# Mutations in a minibinder against a Bacillales DUF2507 domain-containing protein

Target sequence: MKVTDQLSALLPTASIAYAERMNMPYLGYHLLRETLTQTLLGESESPILYWVGKNMGRKIPIQSANGIILPFIRLGLGQLDLLKESEQHLHYSLSHTIYPYMSQERLSRTLSLECGVIAGAIEEWQGKETLVQMELGQKGSVQIHVSF

Starting 82-residue binder: HKLTIKEKIFRITIYILSKNATEEEKELYKLAIGFEISNLEEEQAVHFLVAFHKNMKEYADEIQALINADKELAKEYNKVTS

Predicted structure:
Amino acid sequence: MKVTDQLSALLPTASIAYAERMNMPYLGYHLLRETLTQTLLGESESPILYWVGKNMGRKIPIQSANGIILPFIRLGLGQLDLLKESEQHLHYSLSHTIYPYMSQERLSRTLSLECGVIAGAIEEWQGKETLVQMELGQKGSVQIHVSF
Amino acid sequence: HKLTIKEKIFRITIYILSKNATEEEKELYKLAIGFEISNLEEEQAVHFLVAFHKNMKEYADEIQALINADKELAKEYNKVTS
């Protein structure tokens, strides 16, 4: 039985196959994602990235709290680990090799995209309004708290 | 064929960004900005344009002129900035 690709509503299937075989220098990713967005959006960066992420996440069907982990890896958004799941809360750890080299200010602003993606996917899955909050720690540690 | 508000915002954004860009950079900008705008609702995309206009100070007058040249876009822009 074929399983529909989780990303097919977000990206055309041909685009997924093509993009997953490509290599992009990490400096290019960093330029586009961080520097360009900051330059374009300034103090509106966080709320706009959250909207973008939330609309993306609504297009990534999941059936469990763990269901977002593989999409995160595939999209290059980092490694999520589900640390705790309860009736109204989820707690993830988010890691990425670049995070230790970023300031906490930059992480807090740019990771609004990731928070949005989680919020959108969880909201679509649970059918409830979802709040996602980020907690930054030492060495680029990122904790994600989801309330719904 | 009539362009949507989001397509107009995309075109303005790429036009401004491309002024000092290589062909390779232009293609990267189209991918990144196209993806972002495609994942915004129409009203949210107008907020994107407002933020872009505010932050691209060197090009602010030109961006304003491009907005004003399109009656439908100017109407939506003024709703957000008023």

The site is largely helical. Target Leu32, Leu40, Leu41, Trp51, Val52 and Met56 offer nonpolar surface, while target Glu43, Asn55 and Lys59 supply polar partners. All structures and outcomes are computational predictions that have not been tested experimentally.

Every mutation is in the binder. Each variant is built on and compared with the reference, the best design up to that point.

## p.Leu40Ile

Binder Leu40, in the loop between helices 2 and 3, rests against target Trp51 and Val52. The p.Leu40Ile variant shows sharply reduced predicted binding. No reliable pose emerges. Isoleucine is equally nonpolar but branches nearer the backbone, so shape probably matters here.

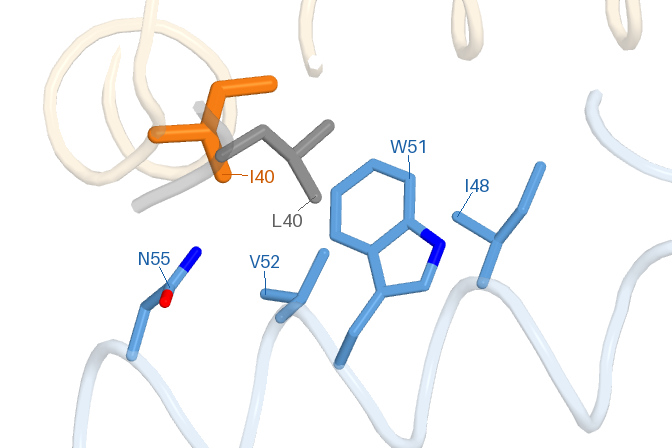
Binder p.Leu40Ile near target Trp51 and Val52, with the old side chain gray, the new one orange and target residues blue. Throughout, dashed lines are the polar contacts of just the one model drawn; the text goes by what most predictions agree on, which may be fewer bonds.

## p.Glu23Asp and p.Phe48Leu

Binder Glu23 (helix 2) has no persistent target contact, and Phe48 (helix 3) lies against target Leu41. Judged against the reference, the pair confers greatly diminished predicted binding. Leu48 touches target Leu41 and Ile48, but binder Phe35 loses target Leu10 and Leu11, and the salt bridge from binder Lys54 to target Glu43 disappears. Removing the aromatic ring is the likelier cause, although neither mutation is isolated.

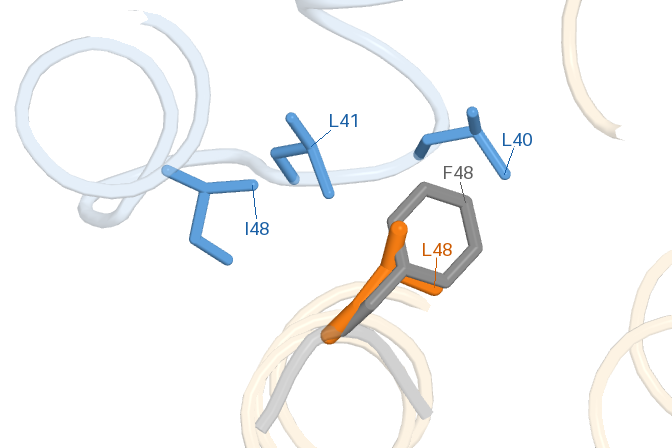
Binder p.Phe48Leu with target Leu40, Leu41 and Ile48.

## p.Leu40Phe

An aromatic ring replaces binder Leu40 beside target Trp51 and Val52. The variant's affinity is estimated to be far lower than that of the reference. Its placement on the target is uncertain. With isoleucine also disfavored, this position appears to need leucine's shape as well as its hydrophobicity.

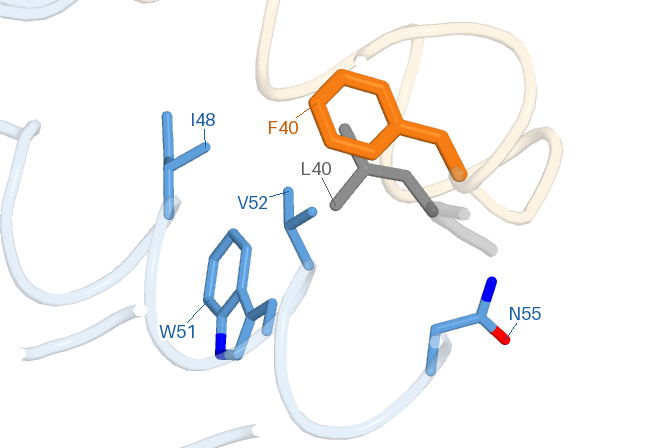
Binder p.Leu40Phe near target Ile48, Trp51 and Val52.

## p.Glu36Lys and p.Ala51Leu

Binder Glu36 (helix 2) grazes target Thr37 and Val52, while Ala51 (helix 3) sits against target Leu41. The double variant shows strongly reduced binding in the prediction and has no dependable pose. Leucine may crowd the space that alanine occupies, or lysine may suit its surroundings poorly; the effects cannot be separated.

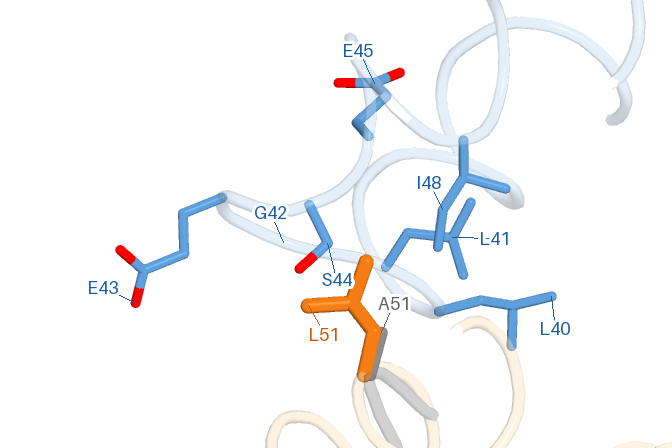
Binder p.Ala51Leu, overlaid on the earlier design's pose, near target Leu41, Ser44 and Ile48.

## p.Glu36Leu

Leucine replaces the binder glutamate that skims target Thr37 and Val52. Relative to the reference, p.Glu36Leu confers improved predicted binding. Leu36 packs against target Val52, and binder Leu40 gains target Ile48, although binder Phe35 leaves target Leu10 and Leu11. A fitting aliphatic side chain probably suits this nonpolar patch better than a carboxylate, which is costly to bury. The variant becomes the reference.

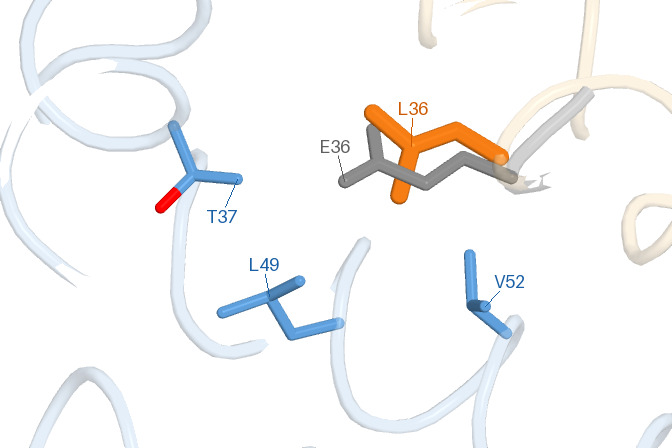
Binder p.Glu36Leu with target Thr37, Leu49 and Val52.

## p.Ile12Thr and p.Leu17Tyr

In binder helix 1, Ile12 makes no lasting target contact and Leu17 touches target Leu40. The variant's affinity is estimated to exceed that of the reference. Tyr17 packs against target Leu36 and Leu40 and hydrogen-bonds to target Thr39, while Thr12 stays off the interface. Binder Asn55 shifts its hydrogen bond from the backbone of target Leu41 to that of Thr39. Tyrosine's ring and hydroxyl plausibly suit this mixed surface, though this pair alone cannot assign the credit. Both mutations are carried forward.

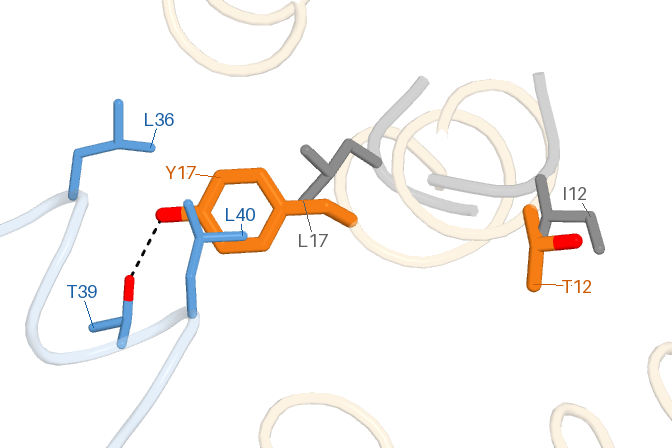
Binder p.Leu17Tyr and p.Ile12Thr, shown with target Leu36, Thr39 and Leu40.

## p.His47Trp

Binder His47 (helix 3) lies against target Trp51. The p.His47Trp variant shows essentially unchanged predicted binding. The larger ring meets the same partner and finds no other, which may explain the lack of gain. The mutation is not retained.

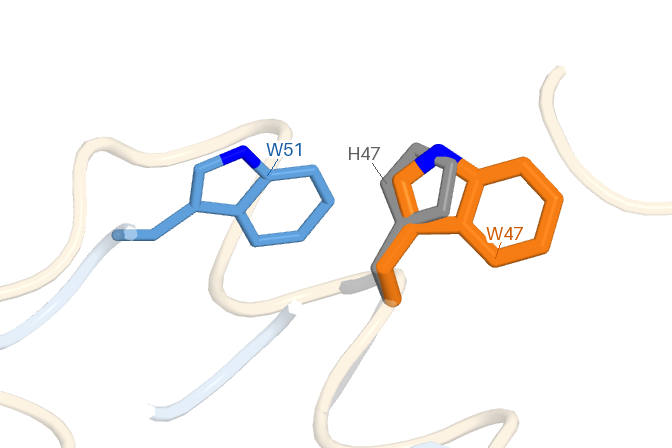
Binder p.His47Trp beside target Trp51.

## p.Tyr29Phe and p.Ala51Ser

Binder Tyr29 (helix 2) packs against target Leu36, and Ala51 against target Leu41. Compared with the reference, these mutations confer diminished predicted binding. Ser51 keeps its contact and adds a hydrogen bond to target Ser44, but Phe29 only brushes target Leu36, and the binder's Lys54 salt bridge is lost. The new bond may not repay the cost of placing a hydroxyl beside nonpolar surface, although either mutation could be responsible.

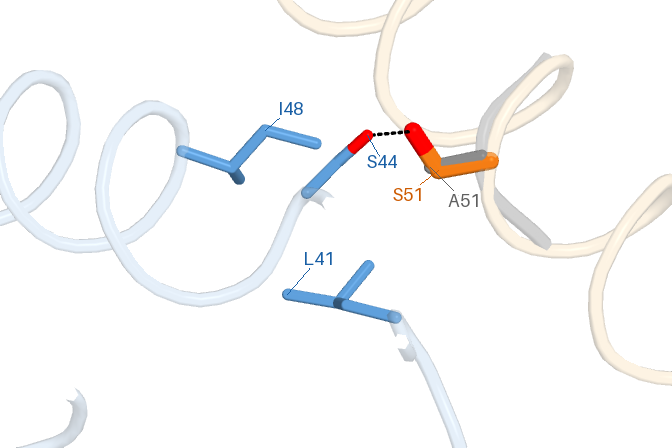
Binder p.Ala51Ser with target Leu41, Ser44 and Ile48.

## p.Ala32Phe and p.Glu41Tyr

Binder Ala32 (helix 2) makes marginal contact with target Leu36, as does loop residue Glu41 with target Asn55. The variant's affinity is estimated to be close to that of the reference. Phe32 packs against target Leu36 and Thr37, and Tyr41 against target Asn55, while the binder's Lys54 salt bridge disappears. The added packing brings no apparent net benefit, and neither mutation is kept.

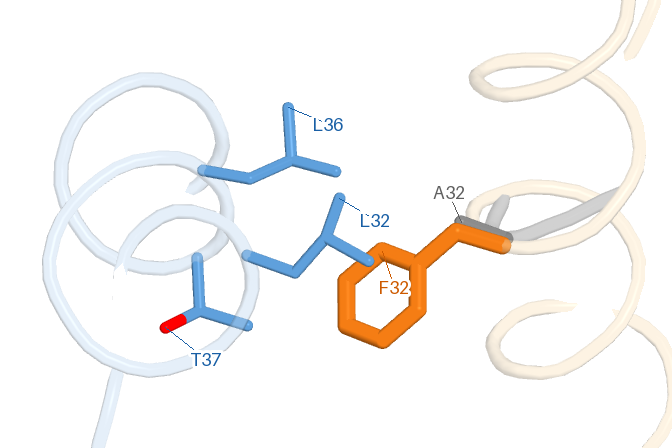
Binder p.Ala32Phe with target Leu32, Leu36 and Thr37.

## p.Tyr29His

Histidine replaces binder Tyr29, which rests on target Leu36. The variant shows little change in modelled binding and is not adopted. That contact loosens and the binder's Lys54 salt bridge is lost, so both seem dispensable. The same losses accompany p.Tyr29Phe with p.Ala51Ser, which points indirectly to serine as that variant's liability.

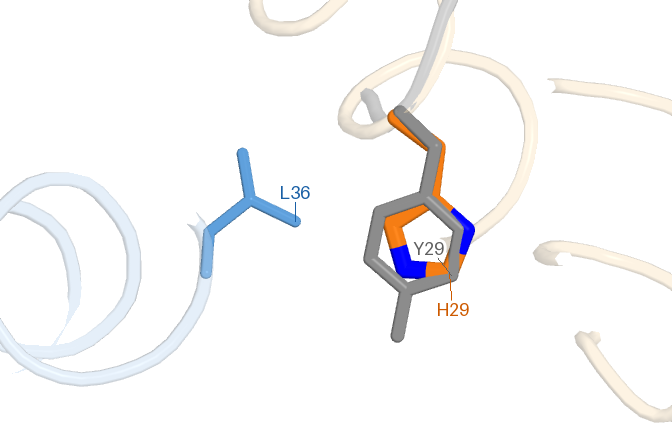
Binder p.Tyr29His beside target Leu36.

## p.Leu36Phe

Binder Leu36 packs against target Val52. Judged against the reference, p.Leu36Phe confers weaker predicted binding. The ring contacts target Thr37 and Leu49 instead, suggesting that it is too bulky to settle where leucine does.

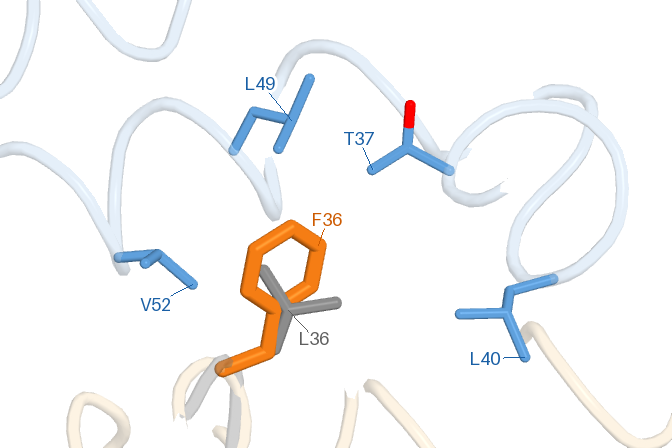
Binder p.Leu36Phe with target Thr37, Leu49 and Val52.

## p.Ala32Gly and p.His47Trp

Binder Ala32 lightly touches target Leu36, and His47 lies on target Trp51. The variant's affinity is estimated to be higher than that of the reference. Gly32 grazes target Leu32 and Leu36, and Trp47 stays on target Trp51. Binder Phe35 gains target Val52 and Leu113, while binder Ala51 loses target Leu41.

Because p.His47Trp alone is neutral, glycine seems necessary for the gain, by itself or with tryptophan. It may let helix 2 seat differently, although the tolerance of phenylalanine at position 32 argues against simple crowding. This variant becomes the reference.

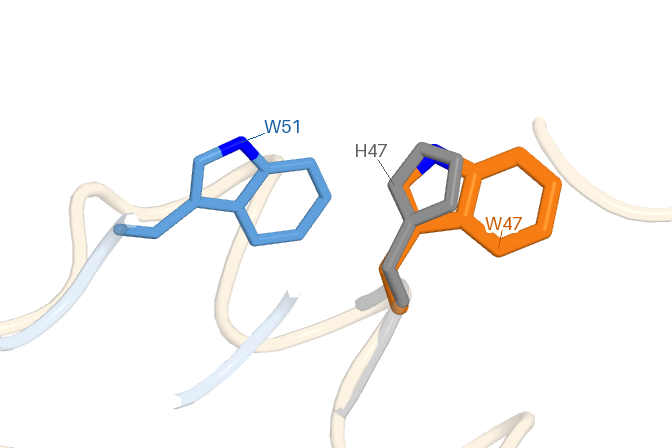
Binder p.His47Trp beside target Trp51.

## p.Glu41Lys

This mutation reverses the charge of binder Glu41, which just reaches target Asn55. The variant shows about the same predicted binding and is not kept. Lys41 approaches the like-charged target Arg58 without evident penalty, perhaps because solvent screens the repulsion.

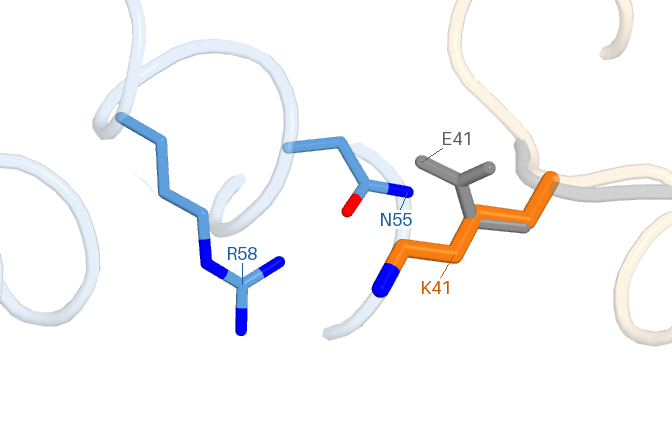
Binder p.Glu41Lys with target Asn55 and Arg58.

## p.Glu41Asp

Aspartate shortens binder Glu41, beside target Asn55, while preserving its charge. Relative to the reference, it confers no appreciable change in predicted binding. Asp41 still only grazes target Asn55, and binder Leu40 loses target Ile48. Position 41 appears to contribute little, and glutamate remains.

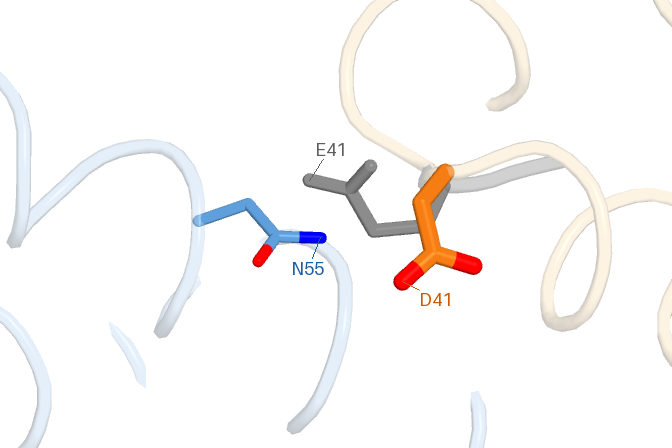
Binder p.Glu41Asp beside target Asn55.

## p.Tyr17Leu

This reversion removes binder Tyr17, which contacts target Leu36, Thr39 and Leu40 and hydrogen-bonds to Thr39. The variant's affinity is estimated to be far below that of the reference. Leu17 retains only target Leu40, and binder Asn55 loses its hydrogen bond to the target Thr39 backbone. Packing gained by binder Tyr29, Ala51 and Asn55 evidently does not compensate. With binder Thr12 still present, the result isolates tyrosine's contribution and supports it as the source of the earlier gain.

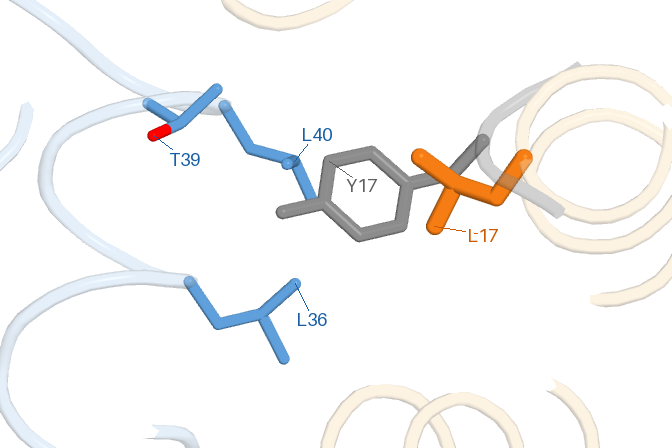
Binder p.Tyr17Leu with target Leu36, Thr39 and Leu40.

## p.Phe48Lys and p.Ala65Glu

Binder Phe48 packs against target Leu41 and Ile48, whereas Ala65 (helix 4) has no stable target contact. The variant shows severely reduced predicted binding, and no trustworthy pose is obtained. Loss of the ring from a hydrophobic patch is the probable cause, consistent with the p.Phe48Leu variant, though both carry a second mutation.

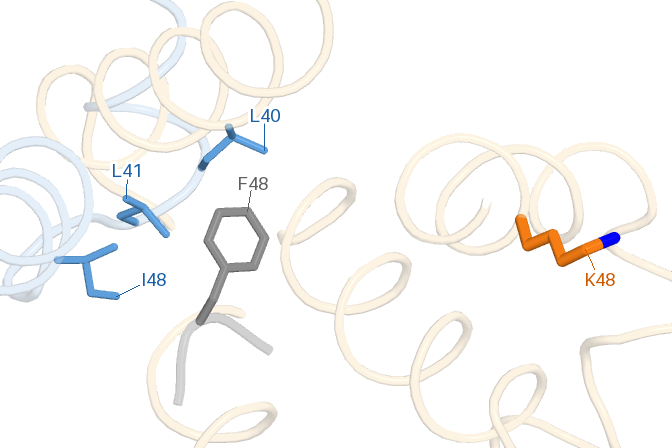
Binder p.Phe48Lys, overlaid on the earlier design's pose, near target Leu40, Leu41 and Ile48.

## Final design

The best design carries p.Ile12Thr, p.Leu17Tyr, p.Ala32Gly, p.Glu36Leu and p.His47Trp. It is predicted to bind far better than the starting binder, with a confidently modelled interface.

Final sequence: HKLTIKEKIFRTTIYIYSKNATEEEKELYKLGIGFLISNLEEEQAVWFLVAFHKNMKEYADEIQALINADKELAKEYNKVTS

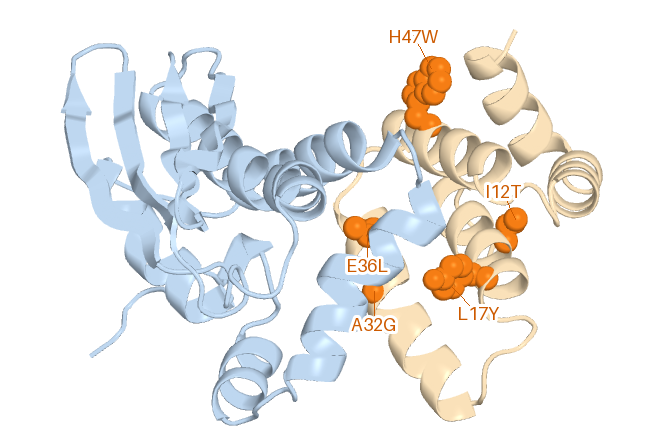
The final complex, with the target pale blue, the binder pale orange and side chains that differ from the start as orange spheres.

## What the target wants from a binder

The predictions favor closely fitted hydrophobic side chains supported by hydrogen bonds. The clearest preferences are binder Tyr17 at target Leu36, Thr39 and Leu40; binder Leu36 at target Val52; and binder Leu40 at target Ile48, Trp51 and Val52. Binder Phe48 on target Leu41 and Ile48, alanine at position 51, and Gly32 with Trp47 are also favored, on evidence from paired mutations.

Binder Leu28, Ile33, Phe35 and Phe52 extend the nonpolar surface, while binder Asn39 and Gln44 hydrogen-bond to target Asn55, and binder Asn55 to the target Thr39 backbone. These binder positions are not varied, so their requirements remain unknown.

Binder position 41 tolerates either charge, and the salt bridge to target Glu43 appears optional. The predictions disfavor isoleucine or phenylalanine at binder position 40, phenylalanine or glutamate at 36, leucine at 17 and, less certainly, leucine or lysine at 48 and larger or polar residues at 51.